# Designing a minibinder against a Pseudomonas Xre-like antitoxin

The target is an antitoxin Xre-like helix-turn-helix domain-containing protein from Pseudomonas, and the binder is a helical miniprotein of 69 residues. Every structure and outcome here is a computational prediction, with no binding measured.

Target sequence: MATLATVRPARDLSKEQGVTGLRAALNILDKWQASSEQACRILRISRSTYTRARQRDPAWSVGLDTDQLQRISMVLNIHAALRLLFDNPDNVYGFPAMANHNAFFNGRAPLEIMAQGDMISLYETYRRIDALRGAQW

Starting binder: MRRYTDEDLEAIAREHGGGVRADLAALLAQARDDEERDAILDTNLELVRDDGIDFRSLVRFFFYFWRRF

The predicted pose of the binder on its target:
Amino acid sequence: MATLATVRPARDLSKEQGVTGLRAALNILDKWQASSEQACRILRISRSTYTRARQRDPAWSVGLDTDQLQRISMVLNIHAALRLLFDNPDNVYGFPAMANHNAFFNGRAPLEIMAQGDMISLYETYRRIDALRGAQW
Amino acid sequence: MRRYTDEDLEAIAREHGGGVRADLAALLAQARDDEERDAILDTNLELVRDDGIDFRSLVRFFFYFWRRF
């Protein structure tokens, strides 16, 4: 397995831009029907951060570390890959919650694997979905 | 057609404020092909439209983190 390259330094990214990414990822996770527990494990955020981000309080902000920003990035990248894979929005948003019998998923839903909480599971889910583009008809 | 012309991109950038044009161009240049380019743009526009997310901030986030892991 290839070693993950480090994410580019996020020093040029404002707190507001990081929170924007977080809220985008949470909206996607909601459409995938992820539970709050699953979303928090996927993004490695506290339940407090999950709740506050969803309230859209303009006075609230949070600092996100590189690992959290990377996880947010992967959720956004998985969603974009699903849009490439499927024309139908029901499939785009439904695929992560559906049991998948491809060898990597082994009968589990992609969302279940993502929610294991480790970066490798999240990254491999992205890679397997991205790879489907050339094999689907 | 789901493909976006250069004129379409200019109109989108103008609609969402002048500072986003260069950031959007830089983001879309990272796409591997035209289908991916359109999907990246569709994703950003969907999230802004459906969820009220600030377009410029989202484009900058994608620019720094698109397939960067």

The starting design meets the target mainly through helices 3 and 4 and the adjoining loops. Helix 3 is largely acidic: E35 pairs with target R133, and D42 and E46 with target R83. Helix 4 and the tail supply the aromatic residues F61, F62, Y64, F65, W66 and F69, which spread over a surface that includes target L13, L69, L76, N77 and Y123.

Each mutant is built on, and compared with, the best design so far, called the template. Residues belong to the binder unless marked as the target's.

## 1. F62→W + F69→M

The modelled interface deteriorates. In helix 4, W62 keeps the contact with target L76, reaches target A80 and hydrogen-bonds to target N77. In the tail, M69 retains target M74 and Y123 but exchanges target N77 and Y126 for M119. Nearby, W66 leaves target A80 and R67 loses its backbone hydrogen bond to target N77. Either mutation could be responsible.

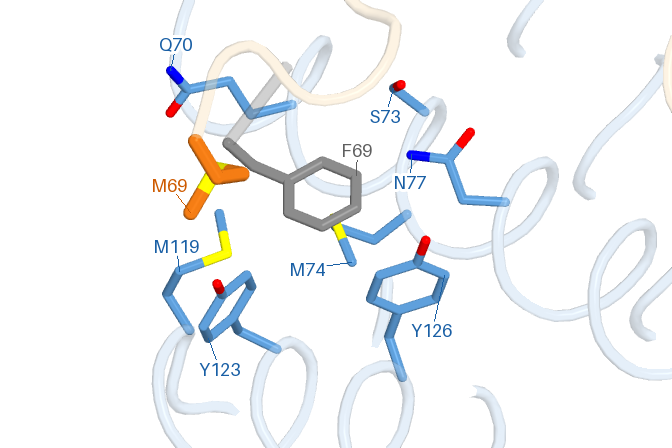
F69→M near target M74, N77, M119, Y123 and Y126, with the old side chain gray, the new one orange and target residues blue. Each close-up shows one of several predicted models, with close polar atoms joined by dashes; a bond that most other predictions lack is treated as absent in the text.

## 2. S57→A

The predicted effect is strongly negative. S57, in helix 4, rests on target T20; alanine touches both target T20 and Q17. However, the binder shifts, R60 leaves target Q17, and F65 leaves target L13 and L69. The serine hydroxyl may help set the position of the helix.

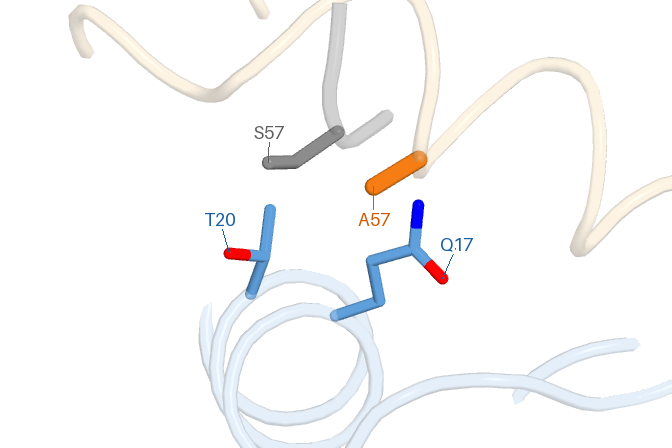
S57→A beside target Q17 and T20.

## 3. L47→Y

This mutation is expected to reduce affinity. Leucine in helix 3 lies against target I28. Tyrosine does too, and extends to target L76 and H79, hydrogen-bonding to the histidine. The binder moves, and E46 loses its own bond to target H79, while D50 loses its salt bridge with target K31. The larger ring seems to make its contacts at its neighbours' expense.

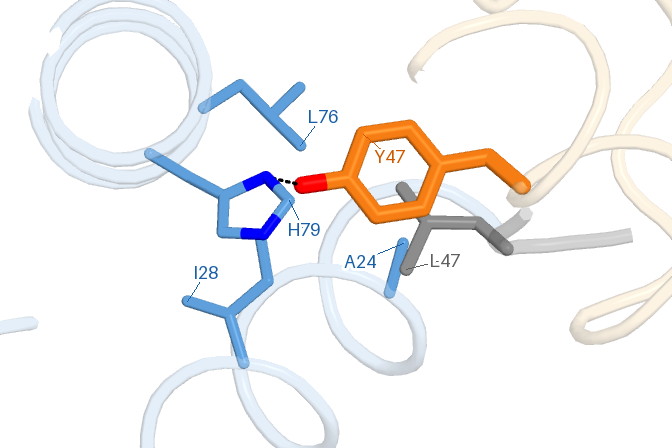
L47→Y among target A24, I28, L76 and H79.

## 4. R60→K + F62→I

With these helix 4 mutations, the modelled interface deteriorates. K60 still meets target Q17 and I62 still meets target L76, but the backbone bond from R67 to target N77 disappears. Smaller side chains may cover the same partners less well, although their separate effects are unknown.

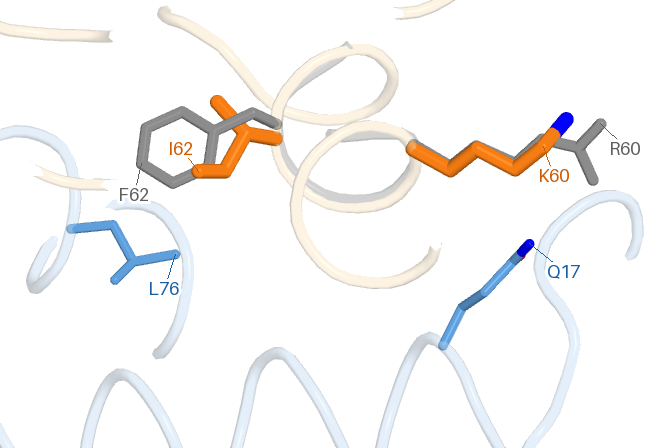
R60→K + F62→I with target Q17 and L76.

## 5. R67→V

The predicted effect is negative. Valine gives this tail position hydrophobic contacts with target M74 and Y123, but the backbone hydrogen bond to target N77 goes. So do the contacts of E36, D50 and R60 with target L84, K31 and Q17, respectively. The new packing apparently cannot make up for these losses.

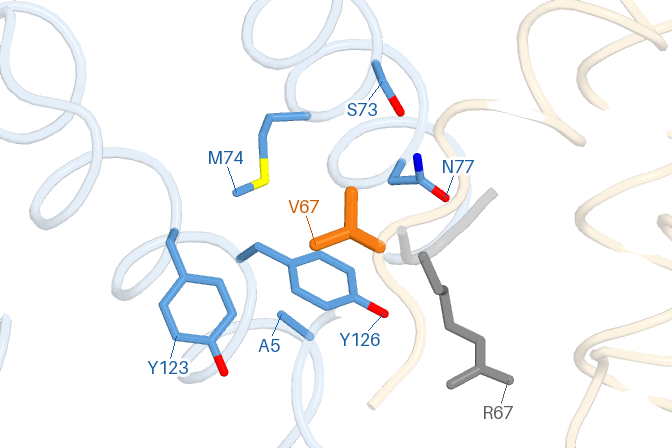
R67→V near target M74, N77 and Y123.

## 6. E35→D

The modelled interface is about as good as before. Shortening this helix 3 side chain breaks its salt bridge with target R133 and leaves it just grazing target L84 and W137. That bridge appears dispensable, perhaps because it is exposed to water. The template remains the starting design.

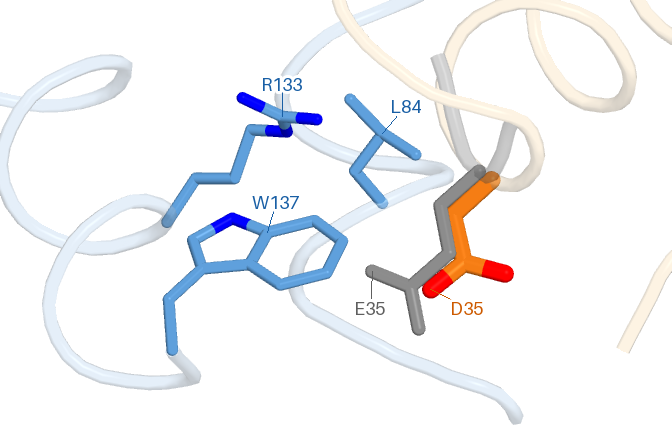
E35→D near target L84, R133 and W137.

## 7. E35→D + D42→A

This pair is expected to enhance affinity. Both helix 3 positions give up salt bridges, residue 35 with target R133 and residue 42 with target R83, keeping only glancing contacts. Meanwhile M1 settles against target L84 and forms a backbone hydrogen bond with target D87.

Since E35→D alone is neutral, the gain points to D42→A, at least alongside D35. Alanine favors a helix more than aspartate does, and removing a charge may ease repulsion along this acidic face. Both mutations enter the template.

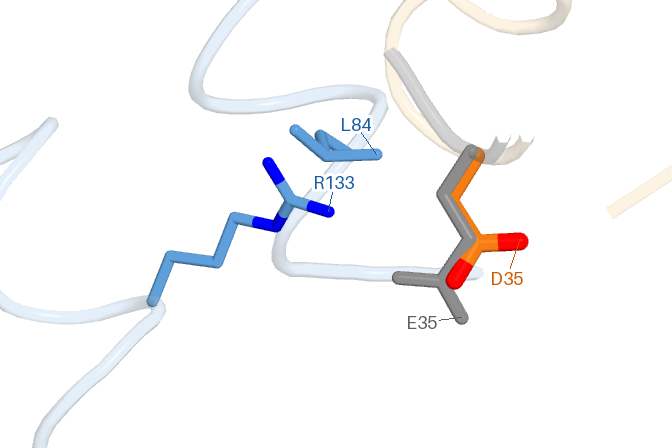
E35→D with target L84 and R133.

## 8. S57→A

On the new template, the modelled interface deteriorates sharply. Serine here touches target Q17 and T20, whereas alanine keeps only Q17. R60 again leaves target Q17, and the contacts of M1 vanish. Removing the hydroxyl seems to have effects well beyond its own site.

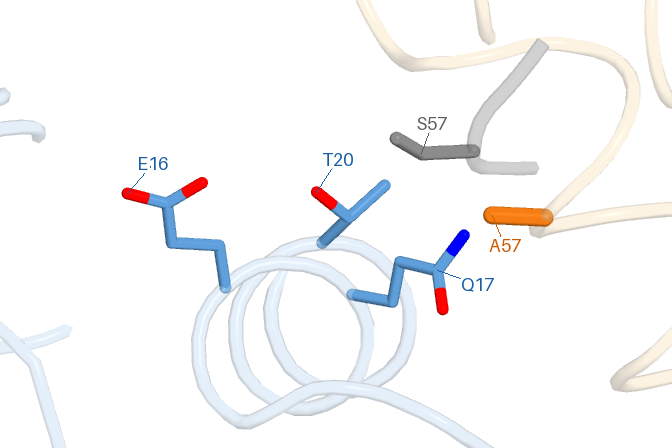
S57→A next to target E16, Q17 and T20.

## 9. D23→E

The predicted effect is negative. D23, in helix 2, brushes target L4, while the longer glutamate finds no lasting partner. Aspartate may better fit the target's N-terminal segment, but so faint a contact explains little.

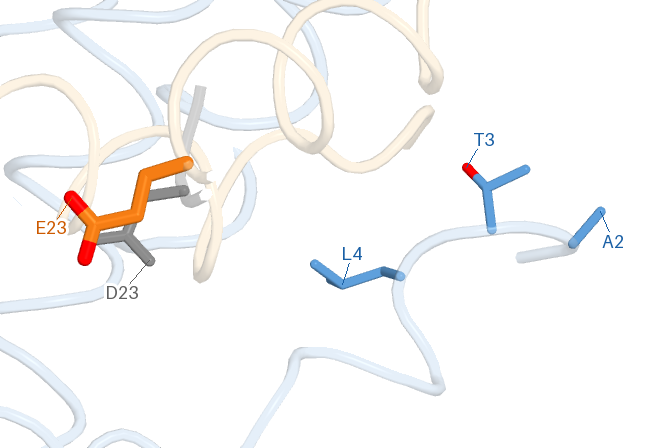
D23→E near target A2, T3 and L4.

## 10. A22→V

This mutation is expected to reduce affinity substantially. Neither side chain at this helix 2 position makes steady contact with the target. Yet E36 comes off target L84, and E46 loses its hydrogen bond to target H79. The bulkier, β-branched valine may disturb the binder's own packing and thereby helix 3.

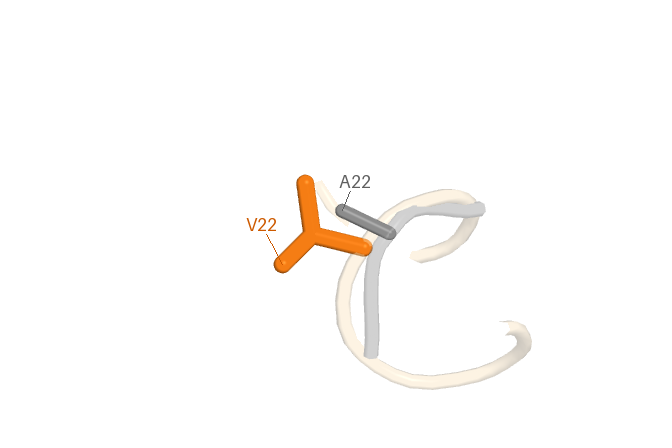
A22→V with the old binder overlaid on the new pose and no target residue close enough to draw.

## 11. L27→R

The predicted effect is severely negative, and the mutant cannot be placed reliably on the target. L27, also in helix 2, has no lasting target contact to lose. It probably belongs to the binder's hydrophobic core, where a charged arginine would be costly.

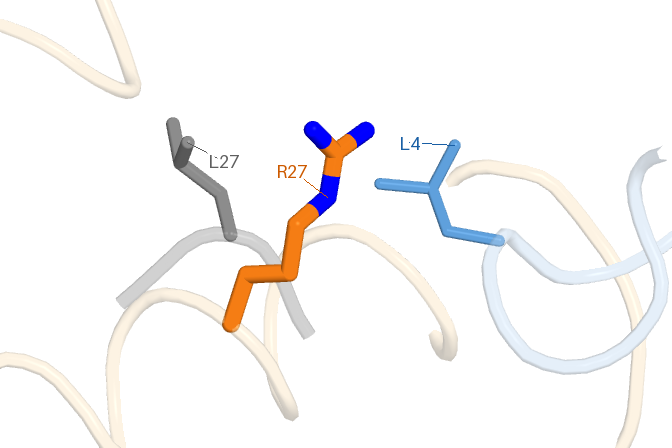
L27→R with target L4, the mutant overlaid on the earlier design's pose.

## 12. I53→V

The modelled interface deteriorates. In the loop before helix 4, isoleucine sits on target A24; valine touches target T20 instead. Being a carbon smaller, it presumably fills the space against this target helix less well.

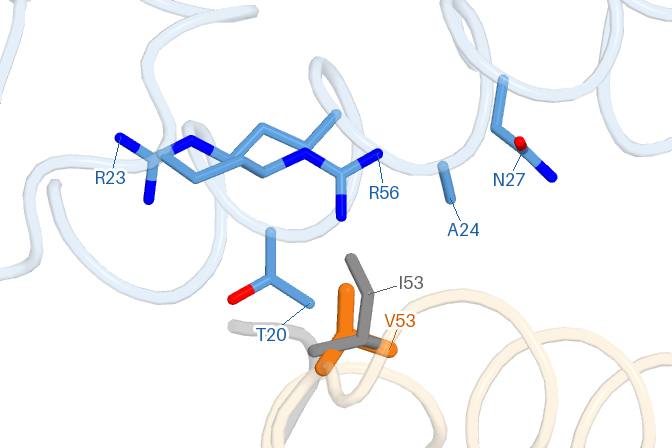
I53→V among target T20, R23, A24 and N27.

## 13. F65→Y

The predicted effect is positive. Like phenylalanine, tyrosine at the end of helix 4 lies against target A10, L69 and S73. Its backbone keeps the hydrogen bond to target N77 but loses that to target S73. Farther away, E36 no longer sits close to the like-charged target D130.

A hydroxyl could suit this partly polar site, but it forms no identified bond, so the contacts leave the gain largely unexplained. Y65 joins D35 and A42 in the template.

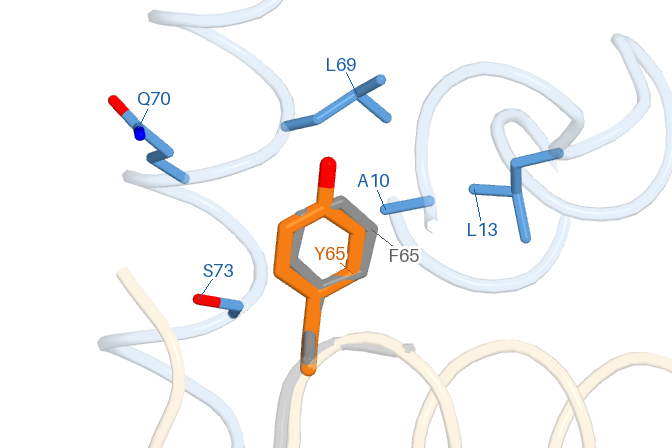
F65→Y among target A10, L13, L69, Q70 and S73.

## 14. A39→G

The modelled interface deteriorates markedly. The methyl group of A39, in helix 3, rests on target L84, which glycine scarcely reaches. E46 also loses a salt bridge with target K31, and Y65 its backbone bond to target N77. Glycine probably both removes a snug contact and loosens the helix.

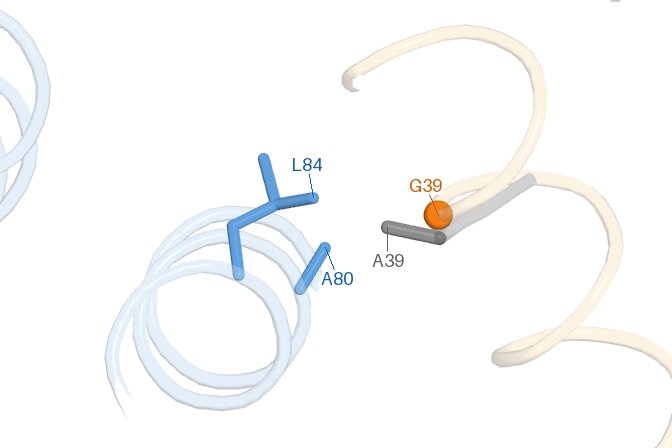
A39→G facing target A80 and L84.

## 15. S57→A

With Y65 present, this mutation is again expected to reduce affinity greatly. Alanine now keeps target T20 and loses target Q17, while I53 leaves target R23 and Y65 loses its bond to target N77. The lost contacts vary between templates, which suggests that serine supports the local conformation more than any particular contact.

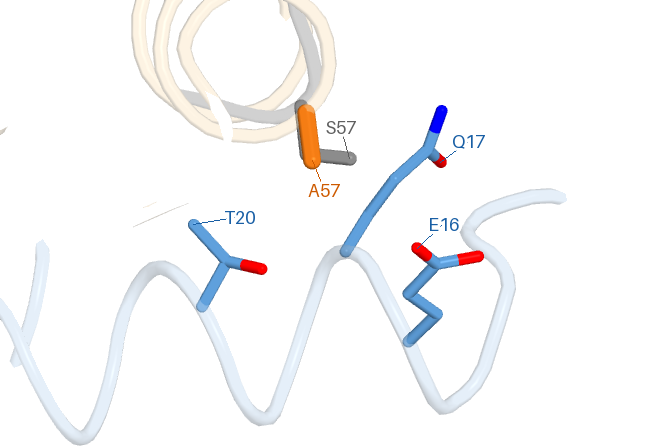
S57→A alongside target E16, Q17 and T20.

## 16. W66→R

The predicted effect is strongly negative. Just past helix 4, tryptophan covers target N77 and A80. Arginine makes a backbone hydrogen bond to target N77 but loses that packing, and Y65 loses its own bond to the same asparagine. F61 and F63 also leave target G18 and L4, respectively. A flexible, charged chain seems a poor substitute for the broad ring.

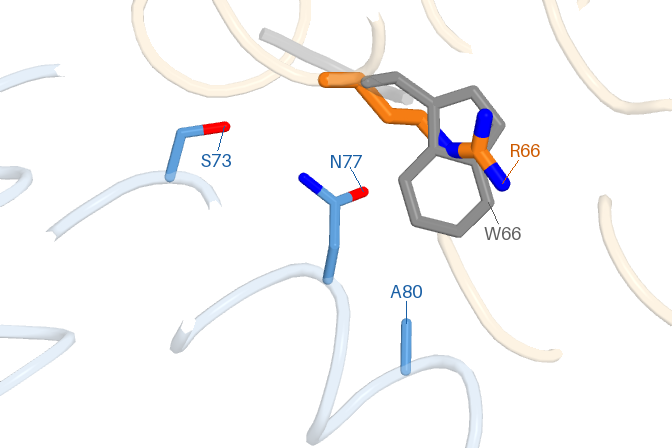
W66→R near target S73, N77 and A80.

## 17. Y64→S

The modelled interface deteriorates. Y64, in helix 4, lies on target P9 and L13, whereas serine only skims target R8 and L13. Y65 picks up target L13 and Q70 but loses its bond to target N77. This nonpolar patch appears to need more cover than serine provides.

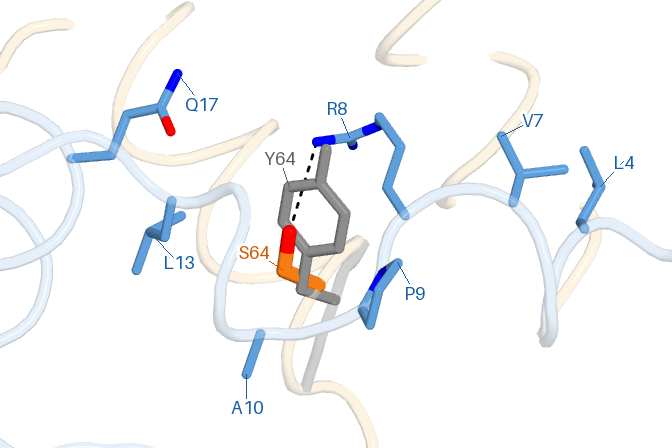
Y64→S near target R8, P9 and L13.

## 18. E36→Q + S57→A

Together these are expected to reduce affinity considerably. In helix 3, Q36 largely withdraws from target L84, while A57 retains target Q17 and T20. E46 loses target K31, L58 leaves target T20, and Y65 loses its bond to target N77. S57→A could account for the decline by itself, so the effect of E36→Q is unresolved.

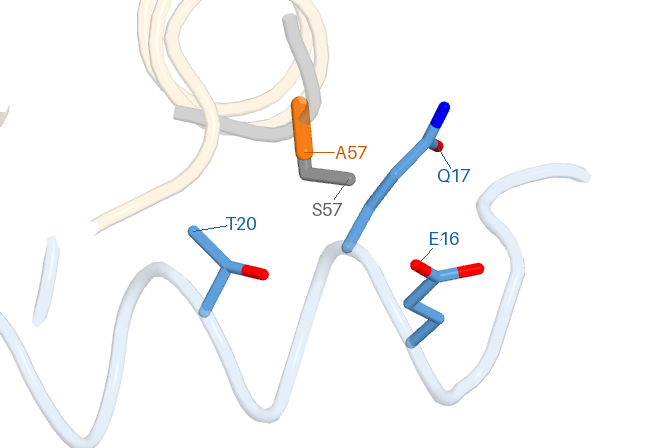
S57→A with target E16, Q17 and T20.

## The resulting design

The best design is mutant 13, carrying E35→D + D42→A + F65→Y. Its modelled interface is much better than that of the starting design and is predicted with confidence.

Final binder: MRRYTDEDLEAIAREHGGGVRADLAALLAQARDDDERDAILATNLELVRDDGIDFRSLVRFFFYYWRRF

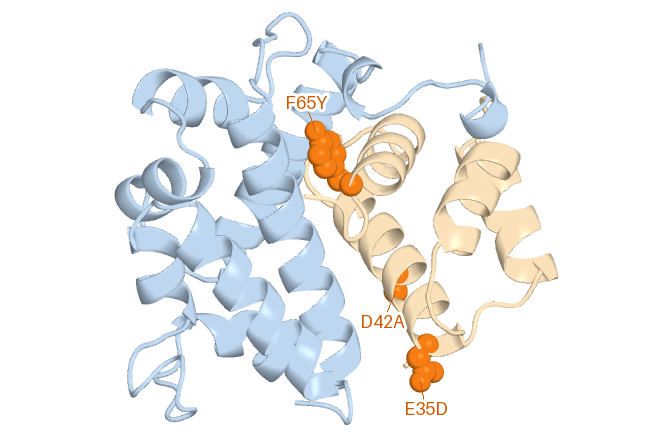
The final complex, with the target pale blue, the binder pale orange and side chains that differ from the start as orange spheres.

## What this target wants

The predictions favor an aromatic face along helix 4 and the tail. Y64 covers target P9 and L13, W66 covers target N77 and A80, and tyrosine is preferred to phenylalanine at 65, against target A10, L69 and S73. F61, F62 and F69 complete this face, though none is tested alone. Backbone hydrogen bonds from Y65 and R67 to target N77 are worth preserving.

Elsewhere they favor closely fitted side chains: serine at 57 by target Q17 and T20, isoleucine at 53 on target A24, leucine at 47 on target I28, alanine at 39 on target L84, and aspartate at 23 by target L4. E46 links target K31, H79, R83 and Y93, but salt bridges from 35 and 42 appear unnecessary, and alanine is favored at 42 alongside D35.

The predictions argue most strongly against removing the hydroxyl at 57, putting glycine at 39, replacing the ring at 66 with arginine, and adding bulk at 22 or charge at 27, even though those last positions make no steady contact with the target.